The target was an HTH marR-type domain-containing protein.

Target sequence: MIEKQPPVSVSRWELLDDNGRDHSFRALVYDLLSVGIRMQEVRDRLAKIIGVTGPQYAILMTVAHMQDNECGAGVHAVAKRMHVSGPFVTAQVNLLVKANLVAKNPNPADGRGVSLRLTGLGAAQLAAIEPEIQKANNAFFGPLSAEDFRILGELAAQLEQSSELAVKTVGD

Starting minibinder sequence: MSFFSRFSLEELEEFIENNSDNFKDFFEILKEMLEDDDYSEEEVERFIRDYVKFYGSEFEEALSKR

Modelled complex:
Amino acid sequence: MIEKQPPVSVSRWELLDDNGRDHSFRALVYDLLSVGIRMQEVRDRLAKIIGVTGPQYAILMTVAHMQDNECGAGVHAVAKRMHVSGPFVTAQVNLLVKANLVAKNPNPADGRGVSLRLTGLGAAQLAAIEPEIQKANNAFFGPLSAEDFRILGELAAQLEQSSELAVKTVGD
Amino acid sequence: MSFFSRFSLEELEEFIENNSDNFKDFFEILKEMLEDDDYSEEEVERFIRDYVKFYGSEFEEALSKR
Repeated sequence: MIEKQPPVSVSRWELLDDNGRDHSFRALVYDLLSVGIRMQEVRDRLAKIIGVTGPQYAILMTVAHMQDNECGAGVHAVAKRMHVSGPFVTAQVNLLVKANLVAKNPNPADGRGVSLRLTGLGAAQLAAIEPEIQKANNAFFGPLSAEDFRILGELAAQLEQSSELAVKTVGD
Repeated sequence: MSFFSRFSLEELEEFIENNSDNFKDFFEILKEMLEDDDYSEEEVERFIRDYVKFYGSEFEEALSKR
């Protein structure tokens, strides 16, 4: 009996199985979604160790990464990297400032008048859980060879760039 | 807005008075955005969606325990 086939998820034939079906494509999409969910769960648990929420932890890590870059860690740049609104970052930063984990500094050249930096306490809190961060990441990425990791990094960067267009294509 | 429309004004006021700075700051910023002509409706809606994405289930859980 010939049954209706489900709609094909992509029209690029090179991304389809040899039989023209999209089983491998669908499996990849589901696995990427699953990995994202599990990665966020790991980060939420790391955040809990230092008494912050997952989004607050993401801001701390992003500021740590960006604060010494030439452009610095402005609210807009952090929001763009996290795919959240500027006001959301501002709300979370205000709580991190109250907790003395982040400081705001005037920086009109880089962040429209605000640059974010870790305080000494913020840096110490992240340093204190560095062993837990390493343990979690070593386990999470344990199956990957160095070459696998390099290729995945290149592919992830490409998808990060194209994701913006994809989101806009569907609209709200 | 639609997430929060499930709750009475009294429930929201009581929750804000008795709960974390995170929820208090959210509503204060939301109020400022609504009063400031520099924010579009789309920008306000995105702020709400971001908050609900990360904290919506925590908010619902906290209210269910009252």

All structures and binding outcomes described here were predicted by computation rather than measured.

## Trial 1: D50H

Binder Asp50, in helix 4, hydrogen-bonded to the side chain and backbone of target Ser85 and lay against Val84 and Phe88. With D50H, the design was far less likely to bind, by the model, and the starting design remained the current lead. No reliable complex was predicted. The larger histidine probably could not reproduce the carboxylate's hydrogen bonds to this target loop.

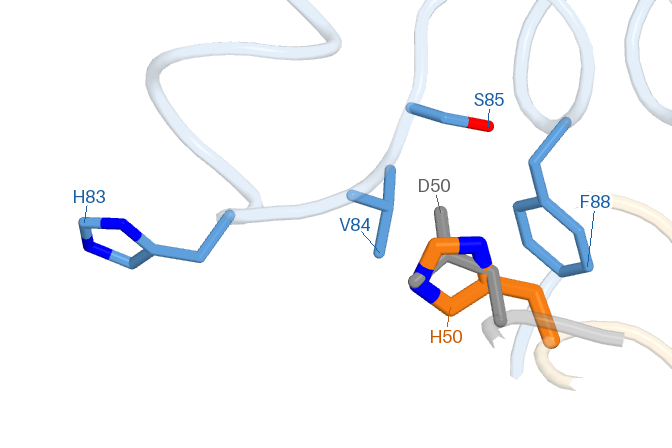
D50H, with the old side chain in gray, the new one in orange, and target His83, Val84, Ser85 and Phe88 in blue. Dashes in these pictures mark polar contacts in a single prediction; some don't hold up in repeat predictions, and the text doesn't count them.

## Trial 2: Y39N+F54I

The binder's loop residue Tyr39 grazed target Pro87, while Phe54 in helix 4 covered target Pro55, Val84 and Phe88. The model rated the pair much less likely to bind, and it was dropped. The binder's placement became uncertain. Beta-branched isoleucine may have fitted that hydrophobic patch poorly, although neither substitution was tested alone.

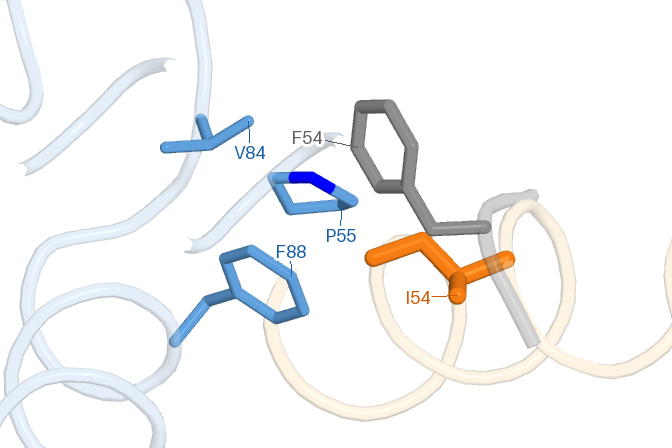
F54I beside target Pro55, Val84 and Phe88.

## Trial 3: E42N+Y55F

In binder helix 4, Glu42 had no stable target contact, whereas Tyr55 hydrogen-bonded to target Thr53 and Gln92 and rested against Pro55 and Phe88. Predicted binding became less likely, so the current lead stood. No dependable pose emerged. Phenylalanine lacks the hydroxyl behind those hydrogen bonds, a plausible cause, though E42N may have contributed.

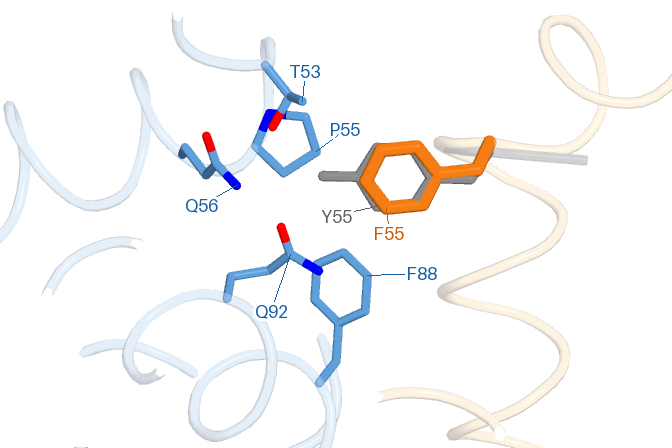
Y55F among target Thr53, Pro55, Phe88 and Gln92.

## Trial 4: M1S+N22L

Binder Met1 made no lasting contact, and the loop residue Asn22 hydrogen-bonded to target Gln92 and leaned on Leu95. By the model, this variant was more likely to bind, and it became the current lead. Ser1 stayed unengaged and Leu22 only brushed Leu95, but binder Tyr51 now met target Phe88 and Ala91 and hydrogen-bonded to Gln92. Removing Asn22 may have freed Gln92 for Tyr51, although the two substitutions were not separated.

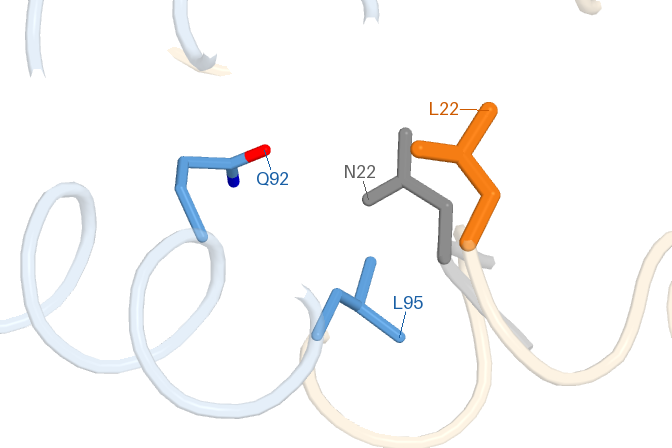
N22L near target Gln92 and Leu95.

## Trial 5: L22W+Y55F

Binder Leu22 lightly touched target Leu95, and binder Tyr55 bridged target Thr53 and Gln92. Replacing both made binding far less likely in the model, and neither change was kept. The complex could not be placed with confidence. Loss of the tyrosine hydroxyl was again a suspect, possibly compounded by the bulk of tryptophan.

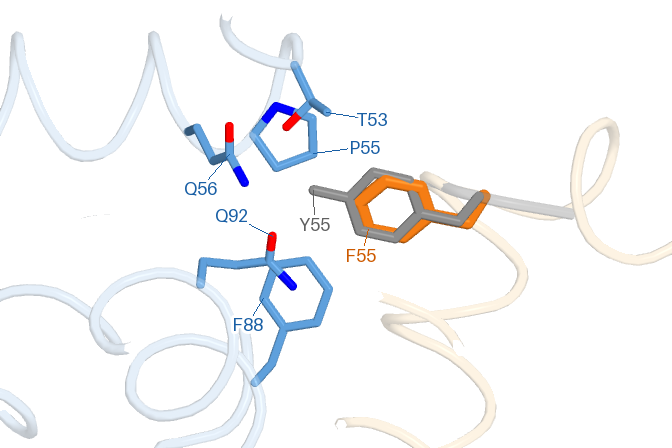
Y55F with target Thr53, Pro55, Gln56, Phe88 and Gln92.

## Trial 6: I29M+Y51R

Ile29, in binder helix 3, contacted target Ala91, while binder Tyr51 engaged Phe88, Ala91 and Gln92 of the target. The variant was computed to be far less likely to bind and was discarded. It had no well-defined pose. Arginine may have put a charge on a nonpolar surface better suited to a ring, but the share due to I29M was unknown.

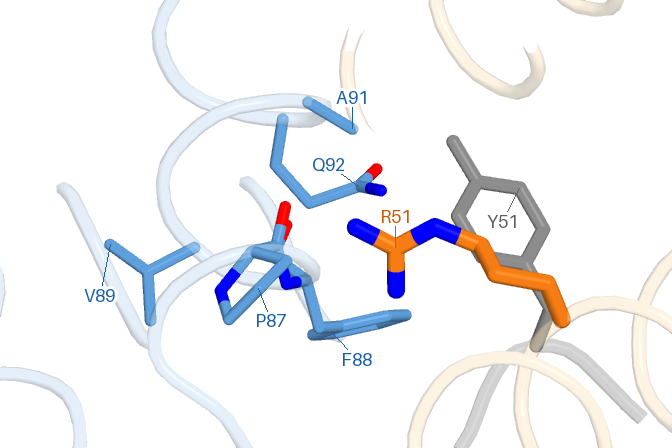
Y51R, overlaid on the earlier design's pose, with target Phe88, Ala91 and Gln92.

## Trial 7: K53R

Lys53, in binder helix 4, had no persistent contact with the target. K53R left the design about as likely to bind, by the model, and was not adopted. Arg53 just reached target His83, and binder Arg46 gained a hydrogen bond to the backbone of target Val84. These peripheral contacts apparently added little.

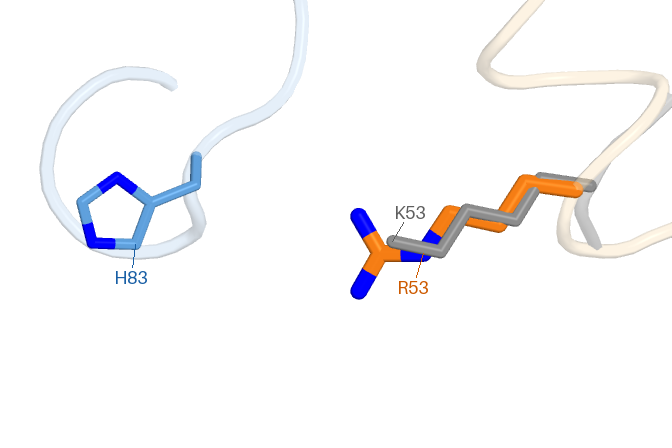
K53R next to target His83.

## Trial 8: D25P

In the current lead, Asp25 of helix 3 touched target Ala91 and hydrogen-bonded to Asn94. The model judged D25P more likely to bind, and it was carried forward. Pro25 gave up the hydrogen bond and sat against target Ala91 and Leu95. Its nonpolar ring probably suited this helix face better than a carboxylate, and its rigidity may also have helped.

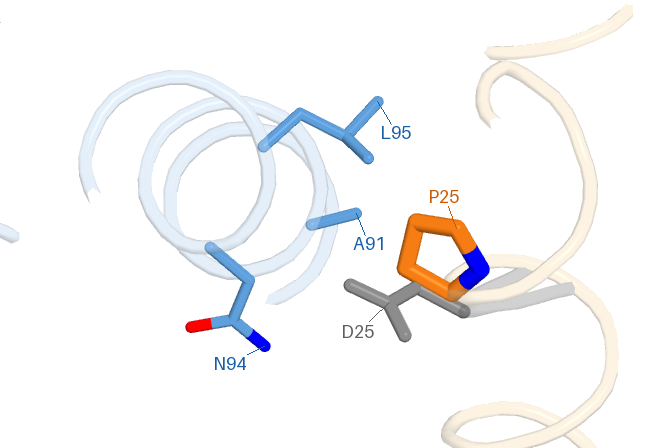
D25P beside target Ala91, Asn94 and Leu95.

## Trial 9: D21W+F54P

The binder's loop residue Asp21 formed a salt bridge with target Lys98, and binder Phe54 occupied the patch of target Pro55, Val84 and Phe88. Binding was predicted to be much less likely, and the current lead was retained. No credible pose resulted. Proline may have distorted helix 4 beside Tyr55, while tryptophan could not maintain the salt bridge.

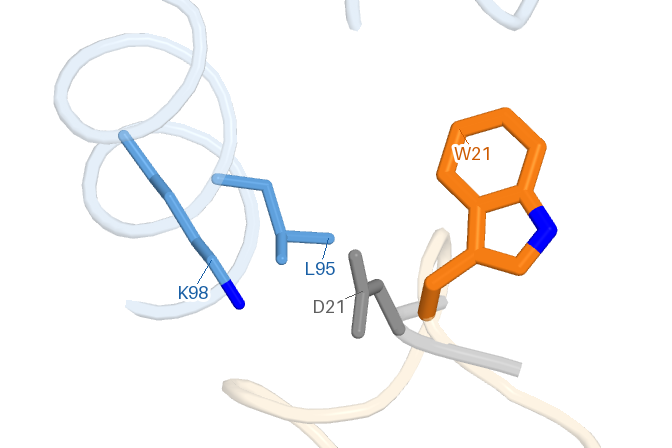
D21W, superimposed on the earlier design's pose, near target Leu95 and Lys98.

## Trial 10: F47Y+D50N

In binder helix 4, Phe47 lay against target Pro87 and Phe88, and Asp50 held target Ser85. This pair was far less likely to bind, according to the model, and was rejected. The predicted arrangement was unreliable. Asparagine removes the charge and swaps an acceptor oxygen for a donor group, which may have upset the bonds to Ser85, though the trial did not isolate it.

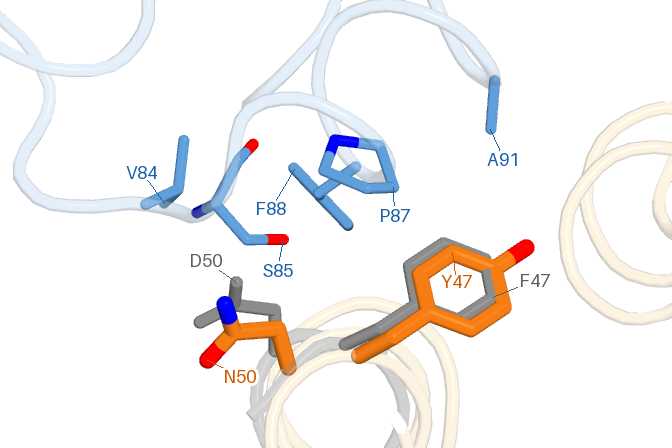
F47Y+D50N, laid onto the earlier design's pose, with target Val84, Ser85, Pro87 and Phe88.

## Trial 11: L22Y+R46K

Binder Leu22 skimmed target Thr53, Gln56, Gln92 and Leu95. Arg46, in binder helix 4, contacted target Val84 and Ser85 and hydrogen-bonded to the Val84 backbone. The model found the variant less likely to bind, and it was set aside. Tyr22 settled against Thr53, Lys46 moved its hydrogen bond to the backbone of target His83 and left Ser85, and binder Asp21 lost its salt bridge. Lysine may have covered the target loop less well, or tyrosine may have shifted the binder loop.

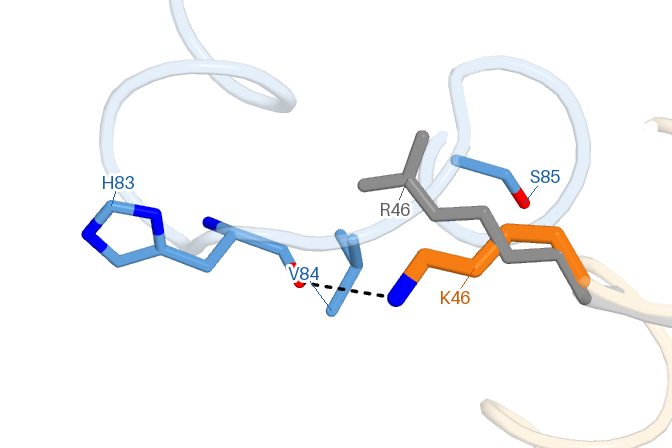
R46K alongside target His83, Val84 and Ser85.

## Trial 12: P25A+D50W

Binder Pro25 rested on target Ala91 and Leu95, and binder Asp50 bonded to target Ser85. Together the substitutions made predicted binding far less likely, and both were dropped. The model could not settle on a complex. Tryptophan was probably too large for the Asp50 site and unable to accept its hydrogen bonds, while alanine offered less surface than proline.

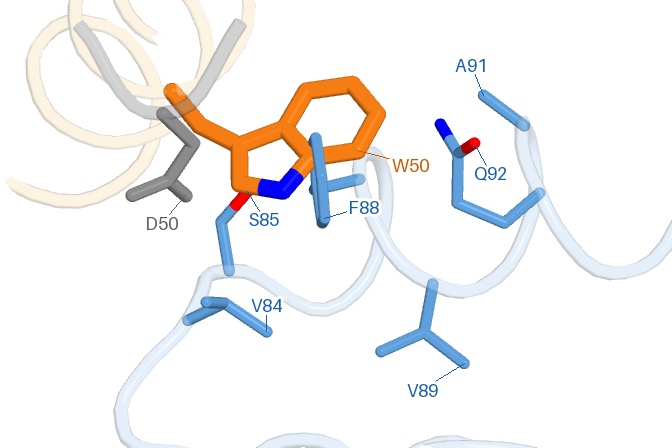
D50W, placed on the earlier design's pose, among target Val84, Ser85, Phe88 and Val89.

## Trial 13: F47M+Y55F

Binder Phe47 and Tyr55 both contacted target Phe88, with Tyr55 also bonding to target Thr53 and Gln92. By the model, the variant was much less likely to bind, leaving the current lead unchanged. As in the earlier Y55F variants, no trustworthy pose was found. This recurrence suggested that the hydroxyl mattered, although Y55F always had a partner substitution.

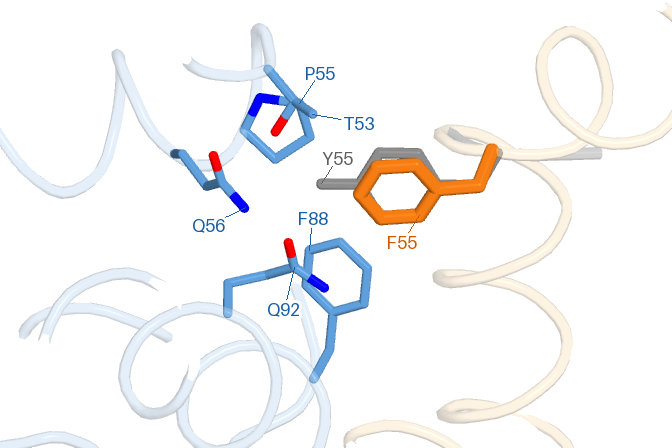
Y55F surrounded by target Thr53, Pro55, Phe88 and Gln92.

## Trial 14: D21E

Binder Asp21 paired with target Lys98. With D21E, modelled binding was about as likely as before, and aspartate was retained. Glu21 made the same salt bridge, suggesting that the loop could accommodate the longer acid without benefiting from it.

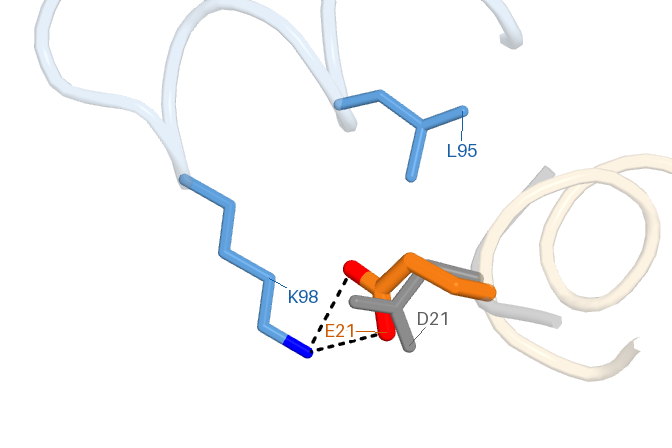
D21E near target Leu95 and Lys98.

## Trial 15: F47Y+F54M

Binder Phe47 contacted target Pro87 and Phe88, and binder Phe54 contacted target Pro55, Val84 and Phe88. The pair was more likely to bind, by the model, and became the current lead. Tyr47 and Met54 kept those partners. Elsewhere, binder Leu22 closed onto target Thr53, binder Lys53 hydrogen-bonded to the backbone of target His83, and the salt bridge to target Lys98 disappeared. Flexible methionine may have let helix 4 seat better, but either substitution could have been responsible. The tolerance of Tyr47 also pointed to D50N as the liability in trial 10.

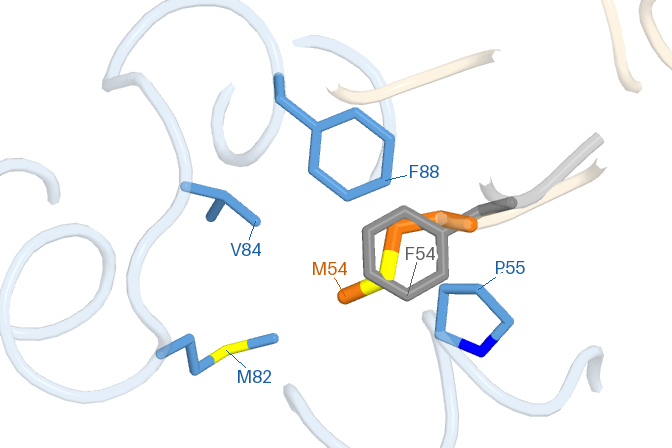
F54M with target Pro55, Met82, Val84 and Phe88.

## Trial 16: D21E+K53R

Binder Asp21 now only grazed target Leu95, and binder Lys53 bonded to the backbone of target His83. Changing both made the design less likely to bind in the model, so the current lead stood. Glu21 restored the salt bridge to target Lys98, and Arg53 kept the backbone bond. The contacts did not explain the decline.

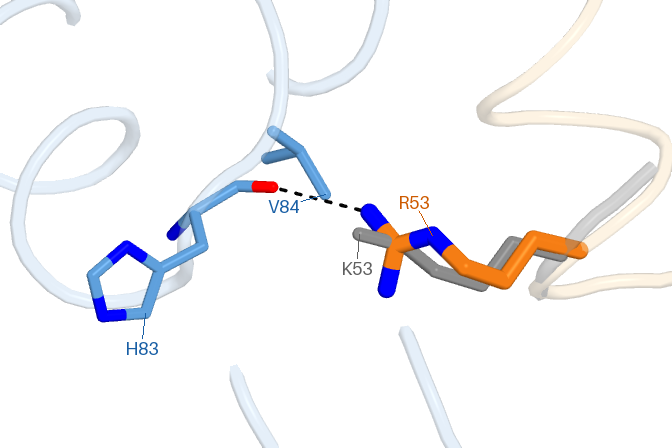
K53R beside target His83 and Val84.

## Trial 17: K53R

Binder Lys53, hydrogen-bonded to the backbone of target His83, was replaced alone. The model rated the variant about equally likely to bind, and lysine stayed. Arg53 made the same bond, so either basic residue appeared adequate. The decline in trial 16 therefore probably involved D21E, alone or in combination.

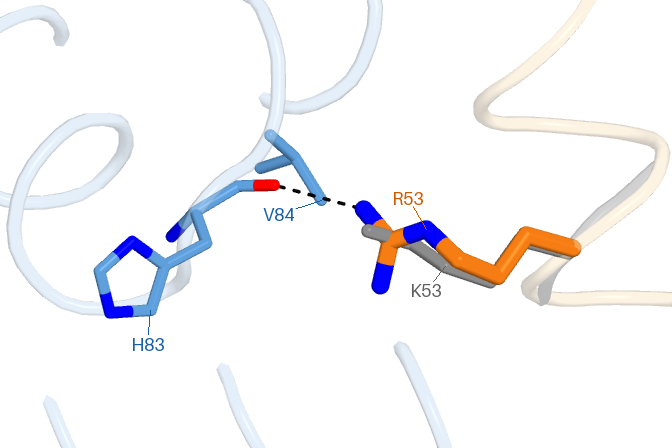
K53R with target His83 and Val84.

## Final design and target preferences

The best design carried M1S+N22L+D25P+F47Y+F54M and was, by the model, far more likely to bind than the starting design.

Final sequence: SSFFSRFSLEELEEFIENNSDLFKPFFEILKEMLEDDDYSEEEVERYIRDYVKMYGSEFEEALSKR

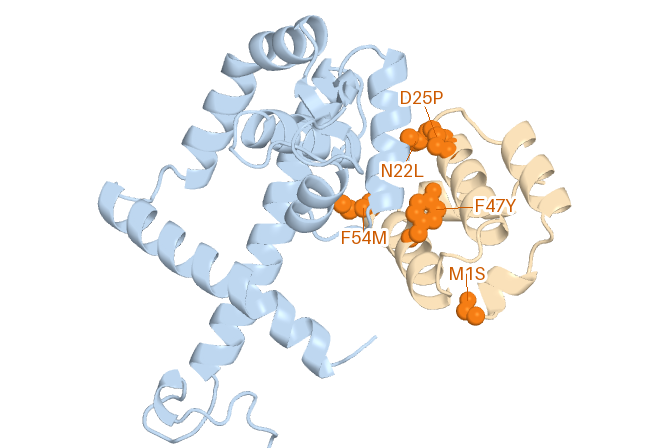
The final complex, with the target in pale blue, the binder in pale orange and side chains that differ from the start as orange spheres.

The predictions favored an interface carried by binder helix 4, with positions 47, 50, 51, 54 and 55 gathered around target Phe88. They favored aspartate at 50 to accept hydrogen bonds from target Ser85, tyrosine at 51 for target Gln92, and tyrosine at 55 for both Thr53 and Gln92. An aromatic ring suited position 47, and methionine or phenylalanine suited 54, with Tyr47 and Met54 the best pairing tried.

Around this core, the preferred binder had leucine at 22, proline at 25 and isoleucine at 29, facing target Thr53, Ala91 and Leu95, and methionine at 33 against target Pro87. Binder Arg46 and either lysine or arginine at 53 bonded to the target's loop backbone, whereas a salt bridge to target Lys98 appeared dispensable.

The predictions argued most directly against replacing Asp50. On the evidence of paired substitutions only, they also disfavored removing the Tyr55 hydroxyl, arginine at 51, isoleucine or proline at 54, and large aromatic side chains at 22.